The target was filamentous hemagglutinin from an unclassified Fibrobacter, possibly a single domain of the protein.

Target sequence: MDSKDVYSSSVDAQREFAKHDSELMEKIMQGKKRNIAHSEEWTSVNINEIISQFAPDAHAEVHGNKVEWHNEKTKISVVADIGGGYLRLQDKSVPYNLYLDIHGKDVRNYIDANGKQHGRPKAKREALTHFRIKYRSEM

Starting minibinder sequence: QSKAARKLIIAAIAKIIQYEQQPDSSNSSKIIKEIRKIMKKLEKFGKSKSSRFVLKQLRRILKKLQ

The two are predicted to dock like this:
């Protein structure tokens, strides 16, 4: 019914856990720094909707302070930085970090009107490939 | 403290986030099942203050869902 009775539970849990795990605290602070610096540019998303769209039936896998839902058919992962309050979509079919826009598309390049390929500026790529989780953890 | 307990705590926090974002409609039963699995494992490993605190929060969430 009313989720406000538990709306602070994830924040409380993260803060309490971080008091006792300095490695996790350090990673949480790194993610929060990125969020503070840039998140006004990012599209807000509901994490459950993103998981349903890109990685249905995926099992959550924990890597450090990040949680990943991986689609074995498409090789796309939803990767959540739980401390930072954001997620990214990653194409796991390649051995390097390839992040995707909200449509699941590679946005590193664009094609101009003459059919010529160009690189997209880094700031624009970052803004298109980071998504703020609507119920962000507080600092 | 152990790597296994740490992973379970992080997994639990992720489920709390999913619960907090859930409209009532979609994955409640799946999230409930996943929460119960995490709680069962944490109870076997959870001697730290962090594990007990997370277990308390998960119990509160299950009461609200049921």
């Amino acid at each position: 019914m009313d989720s406000k009775d538990v709306y602070s539970s994830s924040v409380d849990a993260q803060r309490e856990f971080a008091k006792h795990d300095s490695e996790l605290m350090e990673k949480i602070m790194q993610g929060k720094k990125r969020n503070i610096a840039h998140s006004e540019e990012w599209t807000s998303v509901n994490i459950n909707e993103i998981i349903s769209q890109f990685a249905p039936d995926a099992h959550a896998e924990v890597h450090g302070n990040k949680v990943e839902w991986h689609n074995e058919k498409t090789k796309i992962s939803v990767v959540a930085d739980i401390g930072g309050g954001y997620l990214r979509l990653q194409d796991k079919s390649v051995p390097y970090n390839l992040y995707l826009d909200i449509h699941g598309k590679d946005v590193r390049n664009y094609i101009d009107a003459n059919g010529k390929q160009h690189g997209r500026p880094k700031a624009k790529r970052e803004a298109l490939t980071h998504f703020r989780i609507k119920y962000r953890s507080e600092m | 403290q152990s790597k296994a307990a740490r992973k379970l705590i992080i997994a639990a926090i992720a489920k709390i986030i999913q619960y907090e974002q859930q409209p009532d409609s979609s994955n409640s039963s799946k999230i409930i099942k996943e929460i119960r699995k995490i709680m069962k494992k944490l109870e076997k490993f959870g001697k730290s203050k962090s594990s007990r605190f997370v277990l308390k929060q998960l119990r509160r969430i299950l009461k609200k869902l049921q």

Every structure and binding outcome described here was predicted by computation rather than measured.

Once Q1M/Q22L was introduced into the starting binder, the predicted interaction with the target strengthened. The N-terminal Q1 had made no stable contact, whereas M1 lay against the target's F17. Loop position 22 only grazed the target's N48, with either side chain. A flexible, nonpolar methionine covering an aromatic ring seemed the likelier source of the gain, although the mutations were not tested separately. This variant became the baseline.

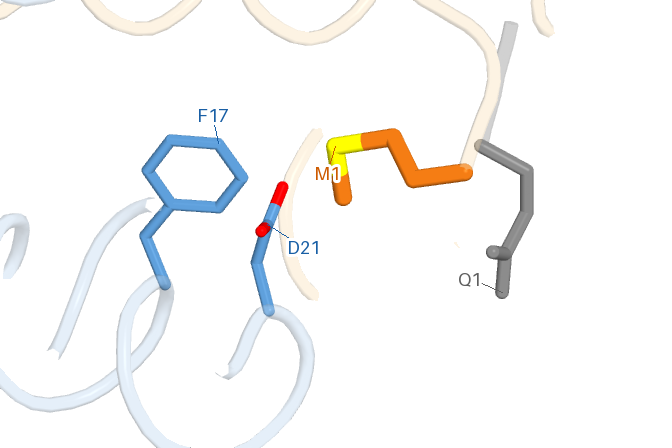
Q1M beside target F17 and D21, with the old side chain in gray, the new one in orange and the target's residues in blue. Only one of the repeated predictions is pictured each time, with dashes for its possible hydrogen bonds; some don't hold up in repeat predictions, and the text doesn't count them.

The computed outcome of K15I/I16R was a greatly destabilized complex. In the binder's first helix, K15 had brushed target A60 and W69, and I15 had no regular partner. I16 had rested on target S9 and S10, but the longer, charged R16 reached A13 and F17 instead. Binder M1 and R6 both lost F17, suggesting that the arginine intruded on a surface already well covered. The baseline was kept.

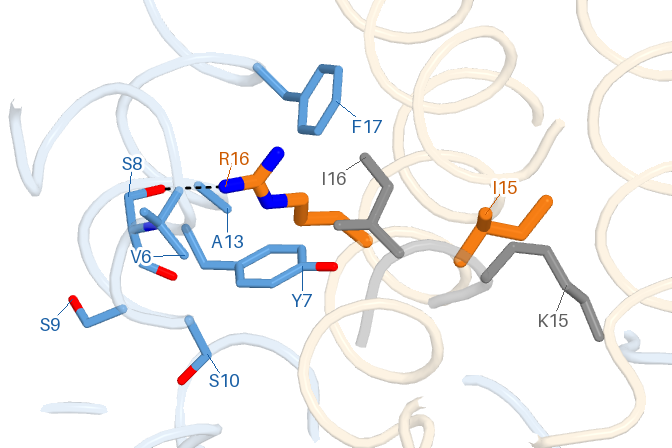
K15I/I16R with target residues V6 to S10, A13 and F17.

K7W/E20W made the binder a far poorer partner in the prediction. In the baseline, these first-helix positions had supplied K7 against target V62 and a hydrogen bond from E20 to target S10. The variant could not be placed on the target with confidence, so its contacts could not be read. Two bulky indoles may simply have been too much to accommodate, and neither was retained.

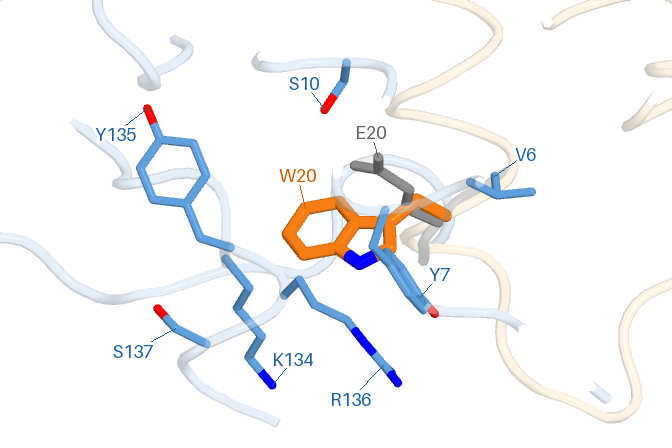
E20W, with the variant laid onto the baseline pose, near target Y7, S10 and R136.

With E20T/R60E in place, the modelled interaction weakened. The short, branched T20 only skimmed target S10, Y135 and R136, giving up the hydrogen bond that the glutamate had made to S10. In the third helix, position 60 traded a glancing contact with target S9 for one with the target's N-terminal methionine. Threonine probably lacked the reach to replace E20, though the charge reversal at 60 may also have mattered. The baseline stood.

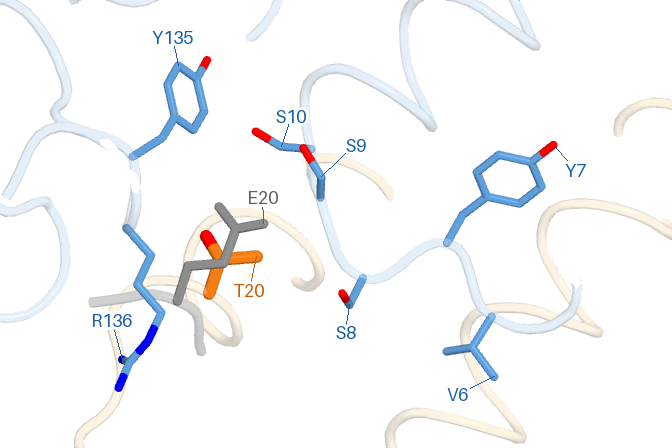
E20T near target S9, S10, Y135 and R136.

I13Y/E34N was predicted to destabilize the complex severely. Binder I13, midway along the first helix, had nestled among target A13, Q14 and I82. Y13 kept the latter two but exchanged A13 for F17, which binder M1 and R6 no longer contacted. In the second helix, N34 lost only the faint contacts of E34 with target A58 to A60. The hydroxyl-bearing ring may have fitted this largely nonpolar site badly, and the pair was dropped.

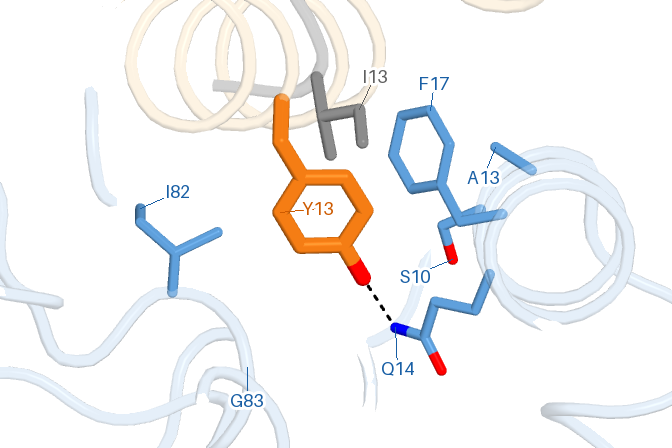
I13Y among target A13, Q14, F17 and I82.

Carrying Q21Y/R60L, the binder was expected to bind far worse. At the end of the first helix, Q21 had hydrogen-bonded to target N46 and the backbone of I47 and K134. Y21 still touched N46 and bonded to K134, and it added Y135 and M139, but the bonds to N46 and I47 disappeared. L60 settled against target D5 and V6. Farther away, binder M1 and R6 lost target F17, so the new contacts seemed to come at the expense of the overall fit. The baseline did not change.

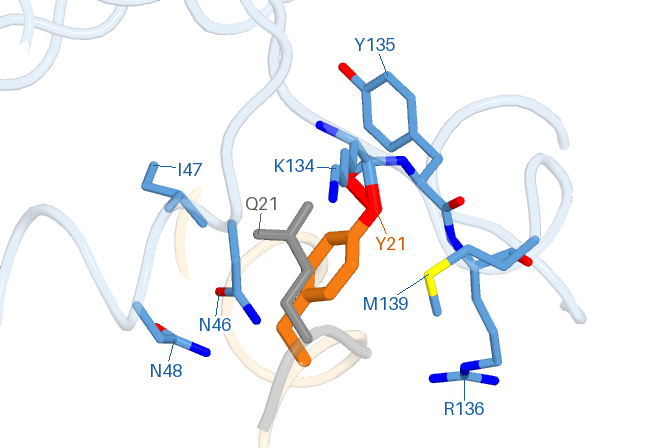
Q21Y with target N46, I47, K134, Y135 and M139.

Once Q21N/F53Y was introduced, the computed interaction grew stronger. N21, one methylene shorter than glutamine, preserved the hydrogen bonds to target N46, I47 and K134, added one from its backbone to N48, and fitted against I47 and M139. In the third helix, Y53 kept the phenylalanine's contacts with target A13 and E16 but not D12. Binder I17 also gained target I133, and E20 sat closer against S10, although Q57 lost a hydrogen bond to S9. The compact amide plausibly let the helix end seat more snugly, but its share could not be separated from that of Y53. Both mutations joined the baseline.

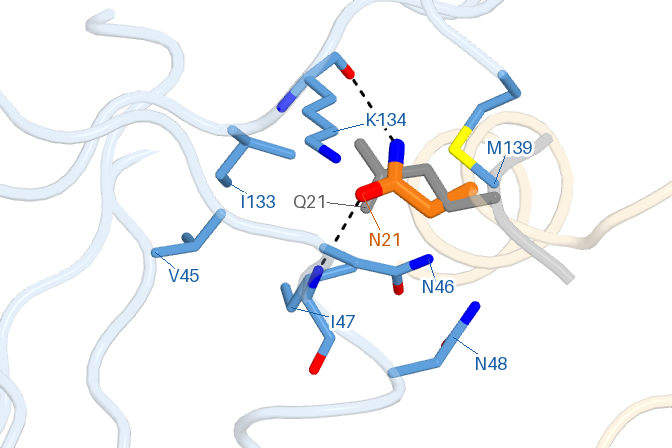
Q21N with target N46, I47, N48, K134 and M139.

The predicted effect of R6Y/I13M was a much less stable complex. Early in the first helix, R6 had lain against target F17 while forming salt bridges with D21 and E23. Tyrosine could not replace that charge pairing and turned up beside target L24 and G64. M13 kept target I82 but left A13 and Q14 for I28. The whole binder shifted, taking I9 off target F17 and both I16 and I17 off S10. Neither mutation was carried forward.

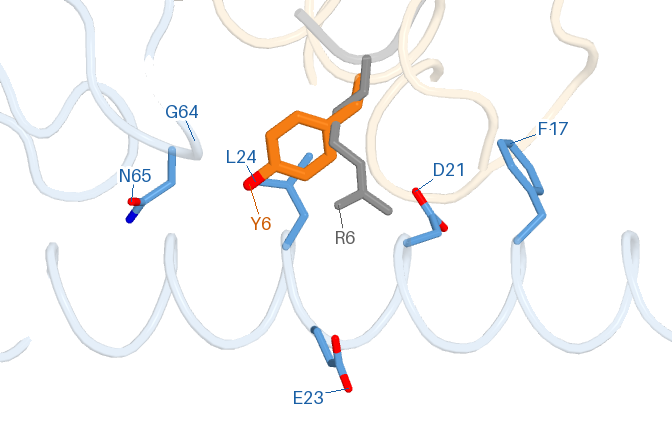
R6Y near target F17, D21, E23, L24 and G64.

I9V/I13F left the binder's predicted binding about the same. The smaller V9 stayed on target F17 and added L24. F13 held target A13 and Q14 and exchanged I82 for F17 and M25. Against these gains, binder M1 and R6 lost F17, and R6 gave up its salt bridge with target D21 and approached the like-charged K27. New hydrophobic contacts apparently balanced the losses, so a ring at 13 was tolerable, at least without a hydroxyl and alongside a smaller residue at 9. The baseline was left as it was.

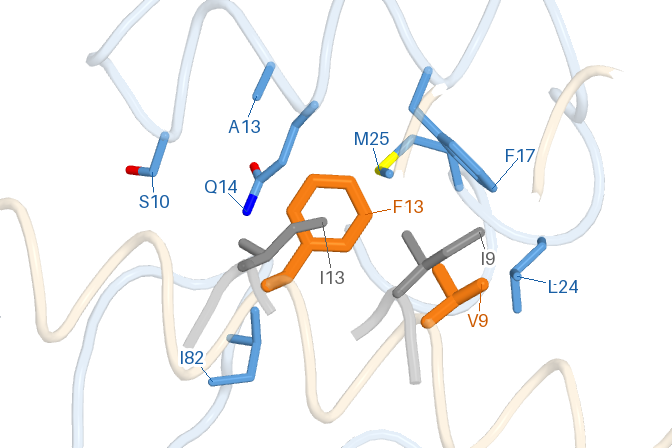
I9V/I13F with target A13, Q14, F17, L24, M25 and I82.

When I17K/L22F was introduced, the modelled interaction weakened drastically. Binder I17 had been tucked against target S10, I82 and I133, and the backbone of L22 had hydrogen-bonded to target R136. No reliable binding position emerged for the variant. Burying a lysine charge between two isoleucines would be costly, which made I17K the more obvious suspect, though L22F could not be cleared. Both were discarded.

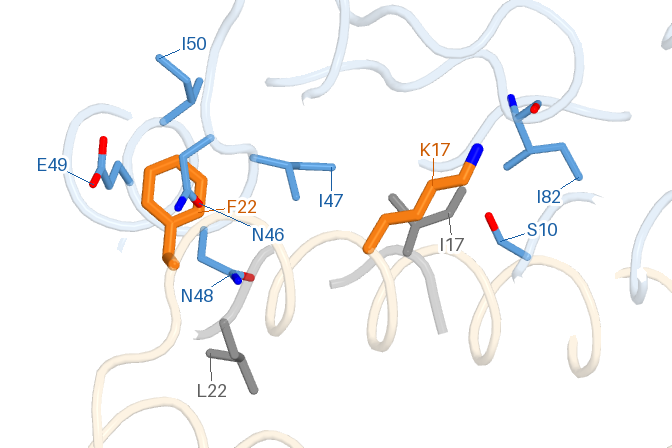
I17K/L22F, with the variant laid onto the baseline pose, near target S10, N46, N48 and I82.

The outcome of E20Q/Y53M was a less stable predicted complex. Binder E20 had lain against target S9, S10 and R136, hydrogen-bonding to both the side chain and backbone of S10. Q20 lost all of this and rested on target Y7, while M53 preserved the tyrosine's contacts with A13 and E16. Since glutamine is nearly the same size as glutamate, the carboxylate itself seemed to matter, as a strong hydrogen-bond acceptor close to an arginine. The baseline remained.

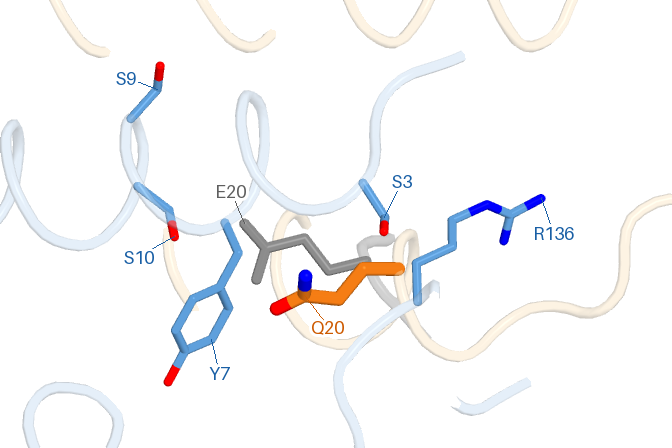
E20Q with target Y7, S9, S10 and R136.

With K49H/S50F in its third helix, the binder was predicted to bind worse. H49 lost the lysine's slight contact with target H20. S50 had only skirted target E16, F17 and H20, whereas F50 pressed against F17 and H20. Binder P23 gained target M139, but I13 lost A13. The added ring may have propped the first helix away from the target, though the contacts gave no firm explanation. The pair was set aside.

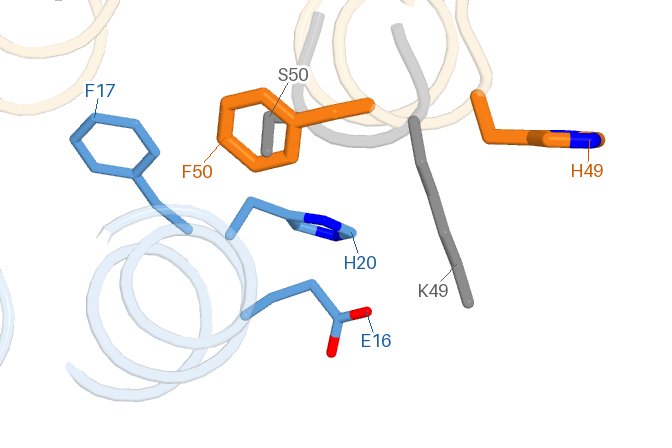
K49H/S50F beside target E16, F17 and H20.

After I10L/K49N was introduced, the computed interaction became far weaker. In the first helix, I10 had spanned target F17 and V62, but L10 reached only V62. Position 49 stayed peripheral, grazing target D21 instead of H20. Elsewhere, binder R6 lost its salt bridge with E23, I17 lost I133, and E20 sat less closely on S10. Moving a side-chain branch by one carbon may have unsettled the whole helix, although the local change looked small for so large an effect. The baseline was retained.

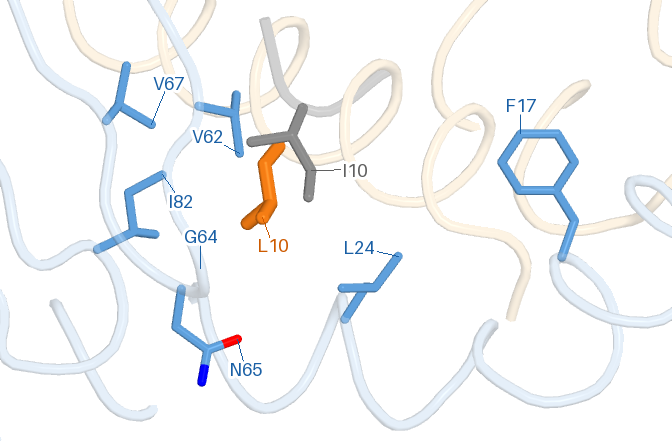
I10L with target F17, L24, V62 and V67.

R6N/E20N sharply destabilized the modelled complex. Neither asparagine kept a lasting contact, so the salt bridges to target D21 and E23 and the hydrogen bonds to S10 vanished together. The binder moved, with M1 leaving target F17 and K30 losing its hydrogen bond to the backbone of P56. Short, neutral amides apparently could not replace the long, charged anchors near either end of the first helix, and the variant went no further.

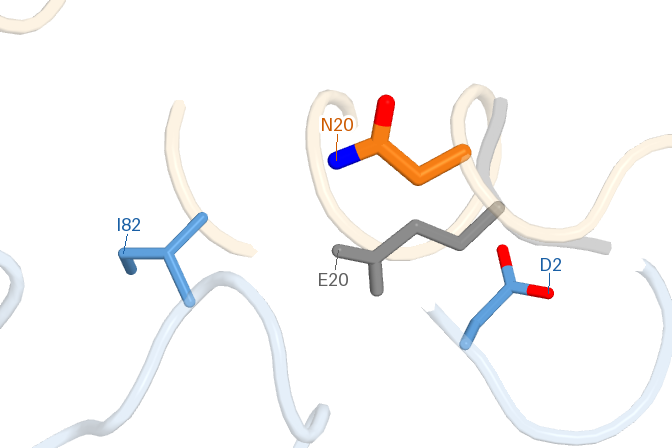
E20N, with the baseline binder laid onto the new pose, shown with target D2 and I82.

E20Q/Y53K made the binder bind far worse in the prediction. Q20 made only a backbone hydrogen bond to target R136, and K53 left A13 and E16 without finding another partner. The binder shifted, and R6 exchanged target F17, D21 and E23 for a hydrogen bond to N65. This variant differed from the less damaging E20Q/Y53M only at 53, which suggested that the position needed nonpolar bulk more than a positive charge, despite the nearby target E16. The baseline was unchanged.

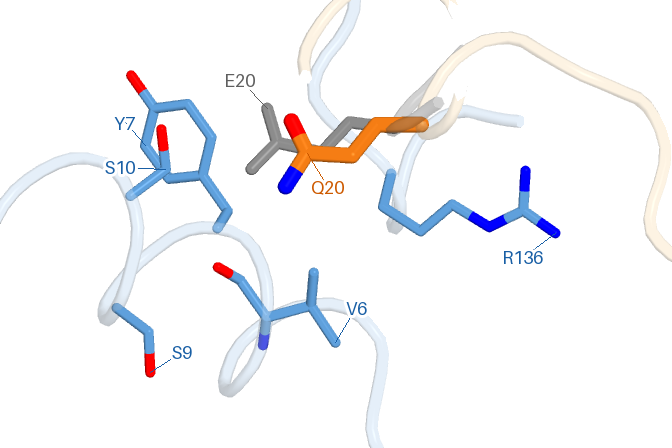
E20Q shown with target V6, Y7, S9, S10 and R136.

Once I13L/E34D was introduced, the predicted interaction weakened. L13 kept target Q14 and I82 but lost A13, and position 34 had no persistent contact before or after. Binder E20 gained a backbone hydrogen bond to target R136 but sat less closely on S10, and K30 lost its bond to P56. Like tyrosine and methionine, leucine missed the A13 contact that isoleucine and phenylalanine made, pointing to shape as well as hydrophobicity. These mutations were not adopted.

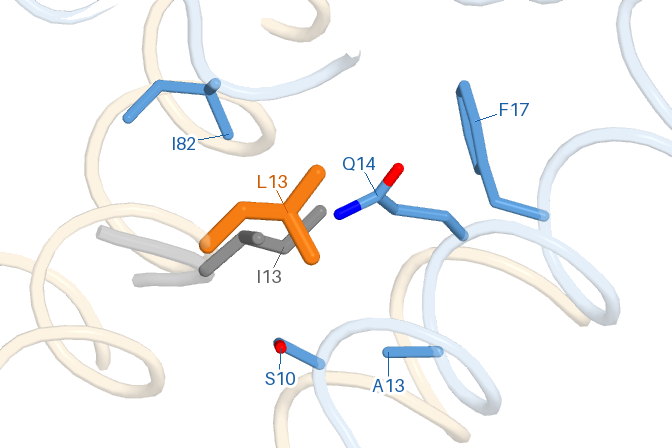
I13L among target A13, Q14, F17 and I82.

The computed result of I10Q/E20N was a greatly destabilized complex. The variant put a polar amide where binder I10 had bridged target F17 and V62, and removed the carboxylate that had bonded to S10. Its position on the target was too uncertain to assign contacts. Disrupting a hydrophobic contact and a polar anchor together probably left too little to hold the helix, and the baseline stayed.

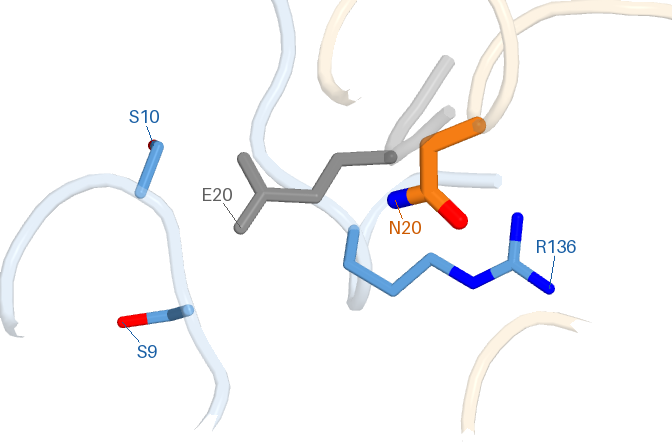
E20N, with the variant laid onto the baseline pose, near target S9, S10 and R136.

The best design overall was therefore the starting binder with Q1M/Q21N/Q22L/F53Y, which had a confidently modelled interface and was predicted to bind far better than the start.

Final sequence: MSKAARKLIIAAIAKIIQYENLPDSSNSSKIIKEIRKIMKKLEKFGKSKSSRYVLKQLRRILKKLQ

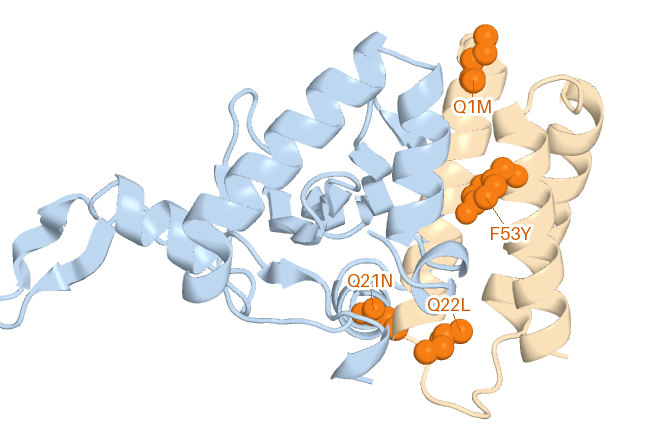
The final complex, with the target in pale blue, the binder in pale orange and the side chains that differ from the start as orange spheres.

The predictions favored a binder whose first helix laid a closely fitting hydrophobic stripe along the target. M1, I9 and I10 gathered around target F17, with I10 also reaching V62. I13 fitted against target A13, Q14 and I82, I16 against S10, and I17 against S10, I82 and I133. Isoleucine was never bettered in this stripe, although valine at 9 with phenylalanine at 13 was tolerated.

Polar anchors were favored at both ends. Binder R6 paired its charge with target D21 and E23, E20 offered a carboxylate to S10, and the small amide of N21, with Q18 nearby, bonded to the target around N46 to N48. Beyond the first helix, binder D24 paired with target R136, and position 53 was best served by an aromatic ring over A13 and E16.

Because mutations came in pairs, individual assignments remained inferences. Still, the predictions argued against charged or polar residues in the hydrophobic stripe, leucine at 10 or 13, replacing R6 or E20, a large ring at 21 or 50, and lysine at 53. Extra contacts did not pay when they displaced those the first helix already made.